The target, cytoplasmic chaperone TorD from Enterobacteriaceae: MTPEQLALSEAIETAGGQSELARKLTASSGKEVKQQQVWNWLNREKRPPIKQSQHIESVTGIPKERLRPDVFQKSTDPAA

The starting binder, an antibody Fv: VH: QITLKESGPTLVKPTQTLTLTCTVSGFSLTDHAVHWIRQPPGKALEWLGVIFGDGSTLYNAAFMSRLTITKDNSKNQVVLTMNNMDPVDTATYYCARMDDDLTAFAYWGQGTLVTVSS VL: DIQMTQSPSSLSASVGDRVTITCKASQDIYDNLAWYQQKPGKAPKLLIYDASYRLTGVPDRFSGSGYGTDFTFTISSLQPEDIATYFCQQHYGGPFTFGQGTKLEIK

Computed backbone of the complex, before any changes:
């Protein structure tokens, strides 16, 4: 498994399964997410969509920087 | 061509129940969510809620105690029911749909003005 | 709920002017911001989504920028047909929320 797949797998477990993650993402984003899409993200795409990674962080605490490191980078901005 | 059109009464009295119908064309209600959004005169738009392809709903908490959204897939109709109308609920009511690839409302009905007064 | 604060409330400008409208979200919405044009008695028309992407058919004088909480909408050279109210909408999540609008007039 890639690091992105591991992060998504942790998010799925935290949510209570693929169907539960889909339901929580639907409620969070206001856009329909189905269990089959979550399965496809894990097994075919091997990463979640950029927009969904933000909601995955919101509902599970798994950082979007782990889910989509190609788009999000940790801030290294020191105080000043 | 994707179209949405709101229909229903334009005048209701305080405490009455409002029922509005959104008739859609050019897409299937089993494949696409339909949202209800209202605009009080001279004020910001307010999102009311959504009905998804599978028939599940999500409501704005500010309205959820008196708001119901239902649909009939075979008639291409989405129905908004809002109980206990008040003069502050006077607004233009829209049904709208997001684009497939976007998270913004690309398709709007023409809107219907509902006035709530004695 | 995510509050959208838009400024100015109204704006008067001449044909050919550069017009700038701002929108501030009460929390990070990343790039999930749309801009709409609404003419009197008409439904809103989507112009910009994801902060900066123009829909097909929207003139290139309309543009948007921003990320996080601070967003800007620009008309590079105002035309007479651009008289309308413009407003932002966060499309990050429900409940979706809108700015109060900027009424744009030609002087």
């Amino acid at each position: 498994m890639t690091p992105e797949q591991l992060a998504l797998s942790e998010a799925i477990e935290t949510a209570g399964g693929q169907s539960e993650l889909a339901r929580k993402l639907t409620a969070s984003s206001g856009k329909e997410v189905k269990q089959q899409q979550v399965w496809n993200w894990l097994n075919r795409e091997k990463r979640p969509p950029i927009k969904q990674s933000q909601h995955i962080e919101s509902v599970t605490g798994i950082p979007k920087e782990r889910l989509r490191p190609d788009v999000f980078q940790k801030s290294t901005d020191p105080a000043a | 061509q994707i179209t949405l059109k709101e229909s229903g009464p334009t005048l209701v009295k305080p405490t009455q129940t409002l029922t509005l119908t959104c008739t859609v064309s050019g897409f299937s209600l089993t494949d696409h969510a339909v949202h209800w959004i209202r605009q009080p005169p001279g004020k910001a738009l307010e999102w009311l809620g959504v009905i998804f392809g599978d028939g599940s709903t999500l409501y704005n908490a500010a309205f959820m105690s008196r708001l119901t959204i239902t649909k009939d897939n075979s008639k291409n109709q989405v129905v908004l029911t809002m109980n206990n109308m008040d003069p502050v609920d006077t607004a233009t009511y829209y049904c709208a749909r997001m684009d497939d690839d976007l998270t913004a409302f690309a398709y709007w009905g023409q809107g219907t003005l509902v006035t709530v007064s004695s | 709920d995510i509050q959208m604060t838009q400024s100015p409330s109204s704006l008067s400008a001449s044909v050919g002017d550069r017009v700038t409208i701002t929108c501030k979200a009460s929390q990070d919405i990343y790039d999930n911001l749309a801009w709409y044009q609404q003419k009197p008695g008409k439904a809103p028309k989507l112009l910009i989504y994801d902060a900066s992407y123009r829909l097909t058919g929207v003139p290139d004088r309309f543009s948007g920028s921003g990320y996080g909480t601070d967003f800007t909408f620009t008309i590079s050279s105002l035309q007479p047909e651009d008289i309308a109210t413009y407003f932002c909408q966060q499309h990050y999540g429900g409940p979706f929320t809108f700015g109060q609008g900027t009424k744009l007039e030609i002087k």

The site on the target comprised a helical stretch from T26 to S29, the following loop with G30, K31, E32 and K34, and the helical residues K51, Q54, H55 and K64. At the start, the heavy chain lay mainly against the loop, while the light chain reached target K51, Q54, H55 and K64. Residues are numbered sequentially along each chain, not by an antibody convention.

All structures and binding effects described here were computed, and none was measured. Each variant was compared with the parent sequence, meaning the best design up to that point.

## Variant 1: light-chain G94E

Light-chain G94, in CDR-L3, only grazed target S28, S29 and G30. Replacing it with glutamate was predicted to be strongly damaging. The variant had no reliable modelled pose, but a long, charged side chain may have been hard to accommodate so close to the end of the target helix.

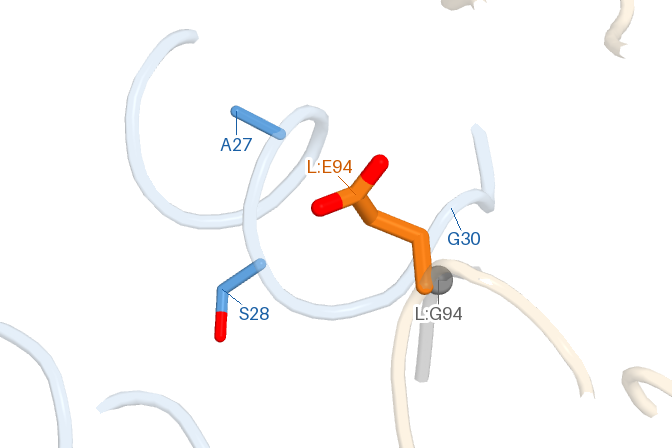
Light-chain G94E laid onto the parent's pose, with the old residue in gray, the new one in orange, and target A27, S28 and G30 in blue. Throughout, dashed lines are the polar contacts of just the one model drawn; the description keeps to bonds found in a majority of the models.

## Variant 2: light-chain D50M and Y92F

Light-chain D50, in CDR-L2, formed a salt bridge with target K51. Light-chain Y92, in CDR-L3, rested against target H55 and hydrogen-bonded to it through its own backbone. Together, D50M and Y92F were predicted to be severely damaging, and the complex could not be modelled with confidence. Methionine cannot form a salt bridge, which offered a plausible explanation, although the loss of the tyrosine hydroxyl could also have mattered.

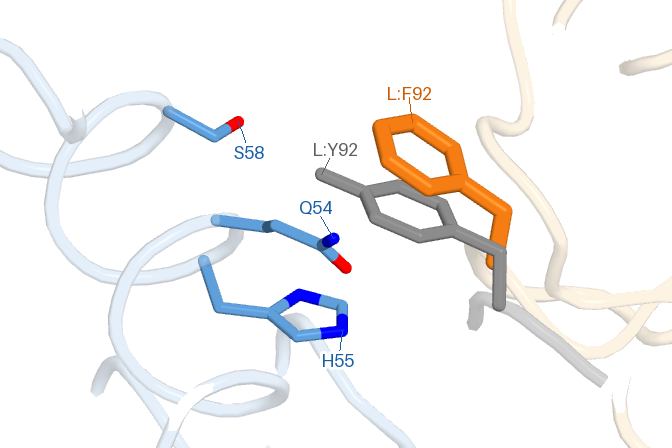
Light-chain Y92F laid onto the parent's pose, near target Q54, H55 and S58.

## Variant 3: light-chain Y92L

Here leucine replaced the light-chain Y92 ring that lay against target H55. This single mutation was predicted to be highly damaging. No dependable pose emerged, but a shorter, branched side chain was probably a poor substitute for a flat ring beside histidine.

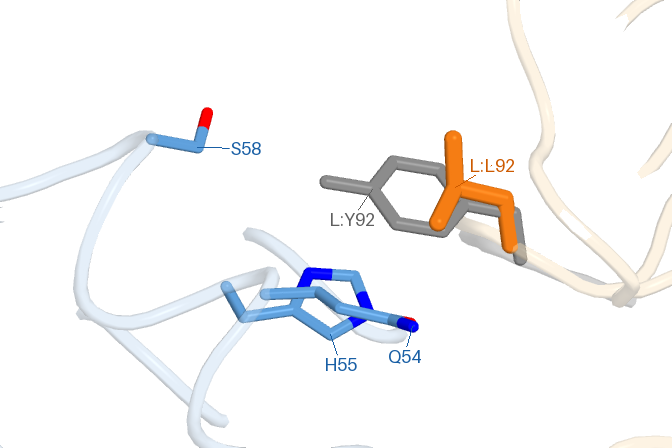
Light-chain Y92L superimposed on the parent's pose, with target Q54, H55 and S58.

## Variant 4: heavy-chain L58V

Heavy-chain L58, in CDR-H2, made only glancing contact with target T26, A27 and G30. Shortening it to valine was predicted to be strongly damaging, and the binder's placement became uncertain. Such light contacts did not explain so large an effect, though leucine's particular shape may have mattered.

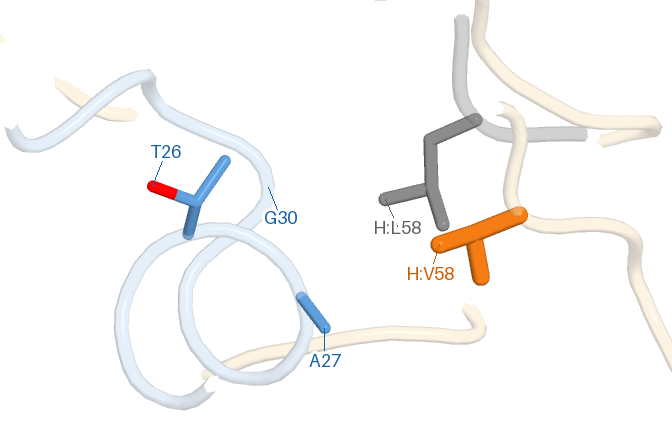
Heavy-chain L58V beside target T26, A27 and G30.

## Variant 5: heavy-chain S56D and light-chain Y30L

Heavy-chain S56, in CDR-H2, had no consistent target contact, whereas light-chain Y30, in CDR-L1, leaned on target Q54 and K64. Changing them to aspartate and leucine, respectively, was predicted to be damaging. There was no trustworthy pose to inspect, and the cost could have come from the lost ring, the added charge or both.

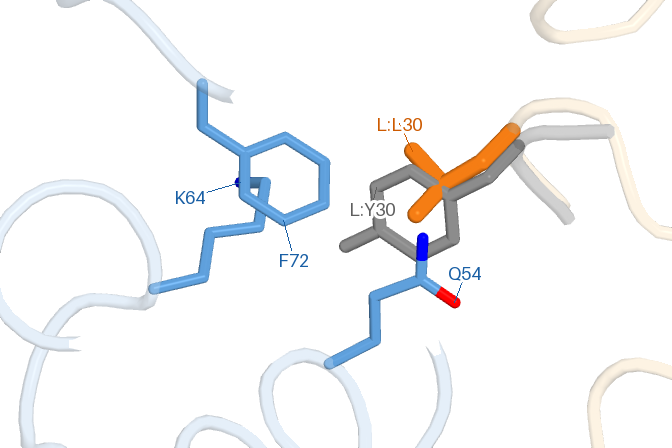
Light-chain Y30L laid onto the parent's pose, with target Q54, K64 and F72.

## Variant 6: light-chain G94A

This mutation added a methyl group to light-chain G94, which had brushed target S28, S29 and G30. It was predicted to be advantageous and entered the parent sequence.

The backbone of light-chain A94 now formed a hydrogen bond with the backbone of target S28. A methyl group cannot make that bond itself, so its effect was probably indirect. Alanine allows fewer backbone conformations than glycine and may have steadied the loop without the bulk or charge of glutamate.

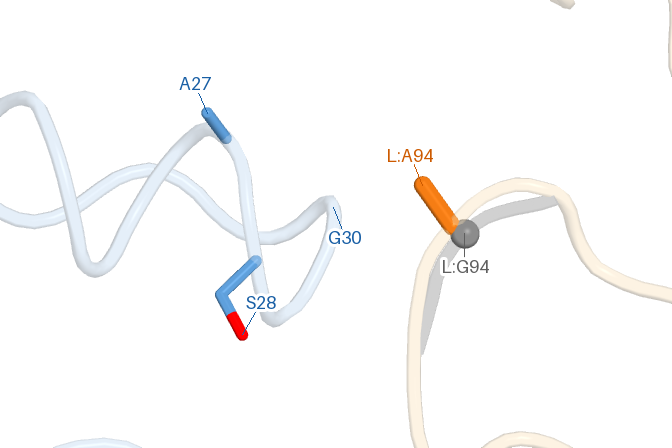
Light-chain G94A beside target A27, S28 and G30.

## Variant 7: light-chain F96A

Light-chain F96, in CDR-L3, covered target G30. Cutting it back to alanine was predicted to be severely damaging, and no convincing pose remained. Glycine leaves its backbone open to a close approach by a ring, and alanine was probably too short to reach that surface.

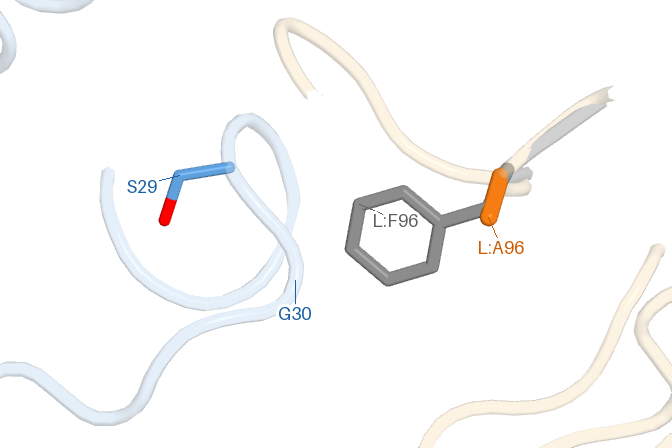
Light-chain F96A superimposed on the parent's pose, near target S29 and G30.

## Variant 8: light-chain D50E and A94V

Both mutations enlarged an interface residue: light-chain D50 had a salt bridge to target K51, and light-chain A94 had its backbone bond to target S28. The combination was predicted to be highly damaging.

Light-chain E50 still touched target K51 but no longer formed the salt bridge, while light-chain V94 kept the backbone bond. Conserving a charge therefore did not conserve its interaction. The longer acid may have misplaced its carboxylate, although valine's bulk could have shared the blame.

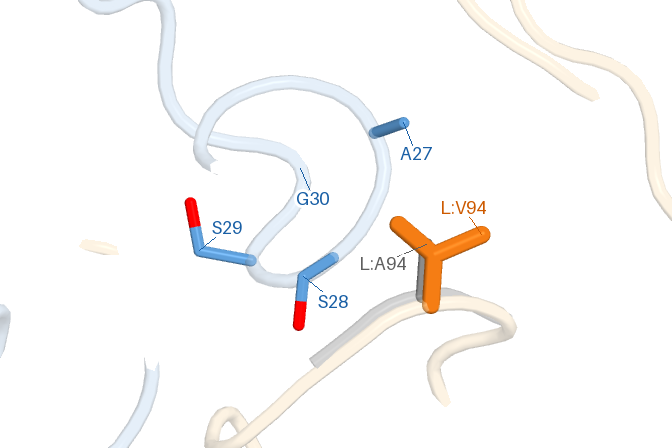
Light-chain A94V with target A27, S28, S29 and G30.

## Variant 9: light-chain N32F and Y92L

Phenylalanine replaced light-chain N32, a CDR-L1 residue hydrogen-bonded to target K51, and leucine replaced light-chain Y92 beside target H55. The pair was predicted to be strongly damaging and gave no reliable pose. Phenylalanine's side chain could not have kept the hydrogen bond, but Y92L alone had been very costly, so the effect of N32F remained unresolved.

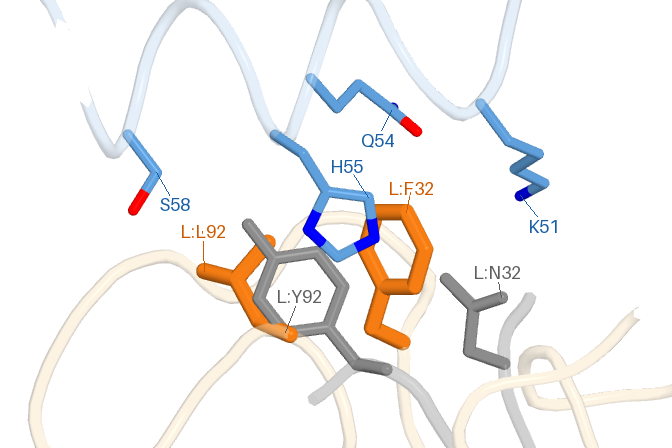
Light-chain N32F and Y92L with target K51, Q54, H55 and S58.

## Variant 10: heavy-chain T103D and light-chain G93A

Heavy-chain T103, in CDR-H3, sat against target K31, and light-chain G93, in CDR-L3, skimmed target S28, S29 and H55. Introducing aspartate and alanine, respectively, was predicted to be advantageous, and both mutations were carried forward.

Heavy-chain D103 stayed against target K31 and gained a salt bridge to it, while light-chain A93 made the same faint contacts as glycine. Charge pairing may have helped, as may a stiffer CDR-L3, but neither mutation was tested alone.

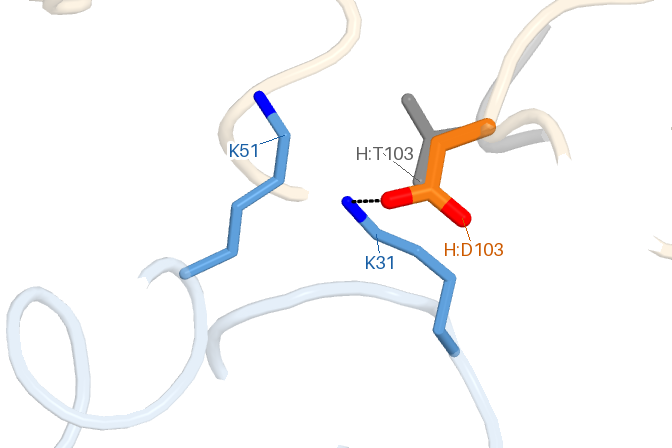
Heavy-chain T103D with target K31 and K51.

## Variant 11: heavy-chain G53T

Heavy-chain G53, in CDR-H2, scarcely reached target E32. Threonine at this position was predicted to be advantageous and joined the parent sequence.

Heavy-chain T53 nestled against target E32 and hydrogen-bonded to it through both backbone and side chain. A neutral hydroxyl donor suits a carboxylate, and it probably gave that glutamate a useful partner near the like charge of heavy-chain D54.

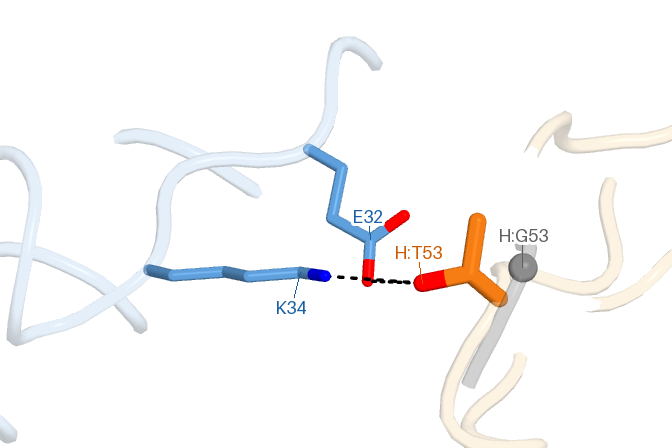
Heavy-chain G53T beside target E32 and K34.

## Variant 12: light-chain Y92L

In the updated parent sequence, light-chain Y92 lay across target Q54 as well as H55, with its backbone still bonded to the histidine. In this setting, leucine was predicted to be severely damaging.

Light-chain L92 retained the backbone bond and the contact with target H55 but lost the contact with target Q54. This suggested that the breadth of the tyrosine side chain mattered even when the backbone interaction survived.

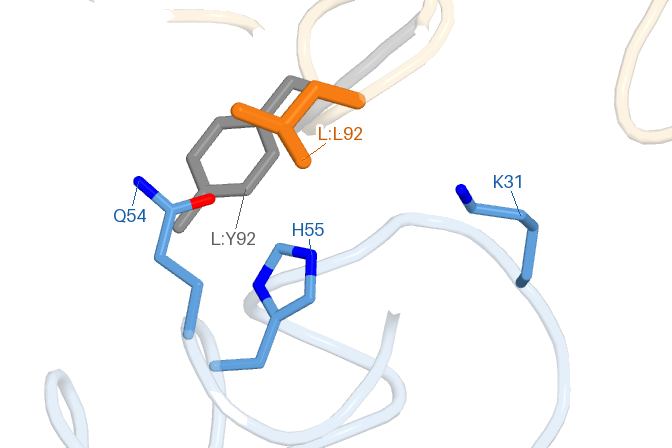
Light-chain Y92L with target K31, Q54 and H55.

## Variant 13: heavy-chain D103G and light-chain Y92L

Glycine replaced heavy-chain D103, the salt-bridge partner of target K31, and leucine replaced light-chain Y92 over target Q54 and H55. These mutations were together predicted to be damaging.

Heavy-chain G103 hardly met target K31, and light-chain L92 held on to target H55 but not Q54. Despite the lost salt bridge, the penalty was milder than for Y92L alone. The contacts did not explain this, which was a further reason for caution in crediting that salt bridge.

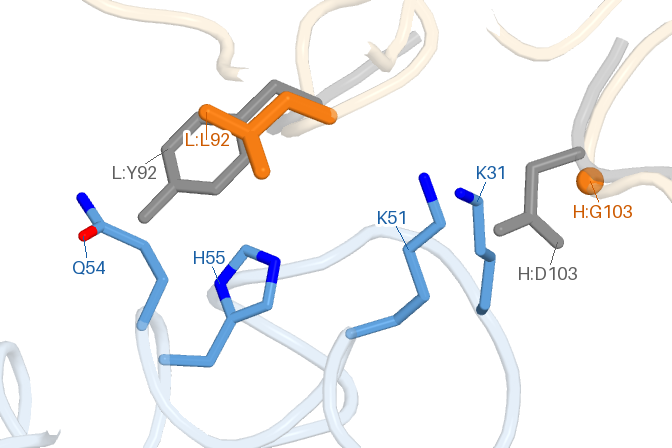
Heavy-chain D103G and light-chain Y92L with target K31, K51, Q54 and H55.

## Variant 14: heavy-chain L58Y

Heavy-chain L58 by now rested on target A27. Enlarging it to tyrosine was predicted to be strongly damaging.

Heavy-chain Y58 contacted target A27 and G30 and hydrogen-bonded to the backbone of that alanine. Elsewhere, light-chain N32 gained packing against target K51, and the backbone bond of light-chain A94 moved from target S28 to S29. The ring may have nudged the interface out of its preferred alignment, so added contacts were no guarantee of a better design.

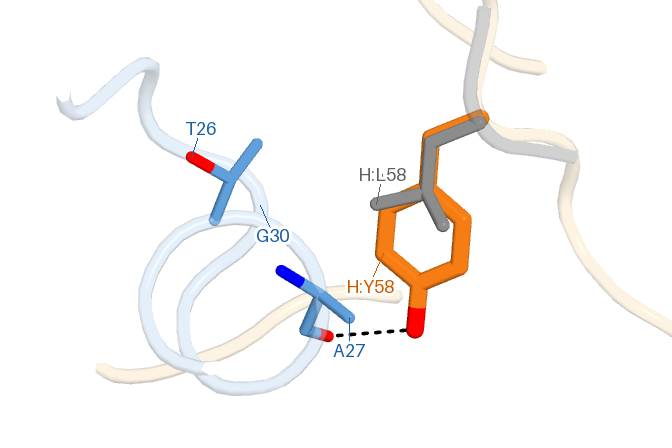
Heavy-chain L58Y beside target T26, A27 and G30.

## Variant 15: heavy-chain F52Y

Heavy-chain F52, in CDR-H2, was tucked against target T26, G30, K31 and E32. Adding a hydroxyl to its ring was predicted to be highly damaging.

Heavy-chain Y52 gained a hydrogen bond to the backbone of target G30 and kept its other packing, except against target K31. Accommodating the hydroxyl probably shifted the ring at a cost the new bond did not repay.

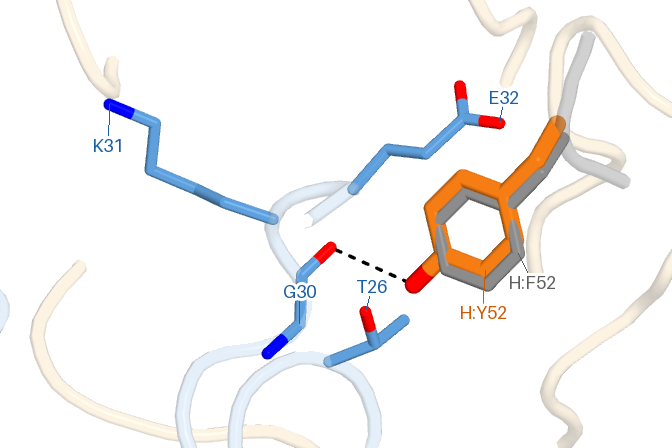
Heavy-chain F52Y with target T26, G30, K31 and E32.

## The resulting design

The best design overall was variant 11: VH: QITLKESGPTLVKPTQTLTLTCTVSGFSLTDHAVHWIRQPPGKALEWLGVIFTDGSTLYNAAFMSRLTITKDNSKNQVVLTMNNMDPVDTATYYCARMDDDLDAFAYWGQGTLVTVSS VL: DIQMTQSPSSLSASVGDRVTITCKASQDIYDNLAWYQQKPGKAPKLLIYDASYRLTGVPDRFSGSGYGTDFTFTISSLQPEDIATYFCQQHYAAPFTFGQGTKLEIK

It carried heavy-chain G53T and T103D with light-chain G93A and G94A, a combination predicted to be strongly advantageous relative to the start. Its interface was modelled with confidence.

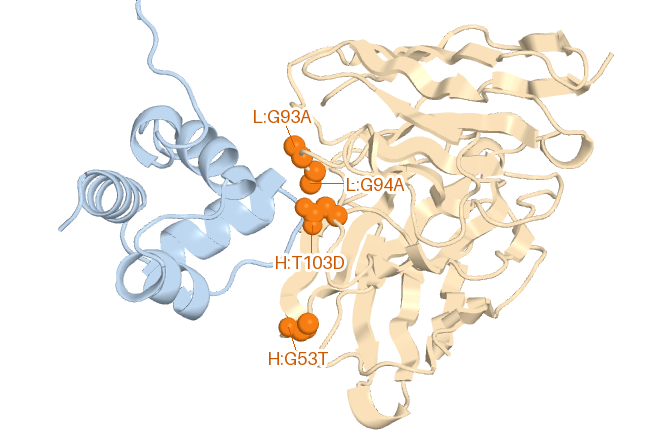
The whole final complex, with the target in pale blue, the binder in pale orange and the side chains that differ from the start as orange spheres.

The predictions favored aromatic side chains on the main packing surfaces: heavy-chain F52 against target T26 and G30 to E32, light-chain F96 over target G30, and light-chain Y92 across target Q54 and H55. Light-chain Y30, against target Q54 and K64, fitted this pattern on less direct evidence.

They also favored short polar partners for the target's charges. Light-chain D31 and D50 formed salt bridges with target K51, light-chain N32 hydrogen-bonded to it, and heavy-chain T53 engaged target E32. Heavy-chain D103 paired with target K31, which also met heavy-chain M98 and the backbone of light-chain H91. Among these positions, only the threonine's benefit was isolated.

Beside target S28, the preferred residue was a small one, alanine at light-chain position 94, and beside target A27 it was leucine at heavy-chain position 58. The changes predicted to be worth avoiding were glutamate at the former, valine or tyrosine at the latter, a hydroxyl on heavy-chain F52, removal of the CDR-L3 rings at light-chain Y92 and F96, and probably any disturbance of the salt bridge from light-chain D50.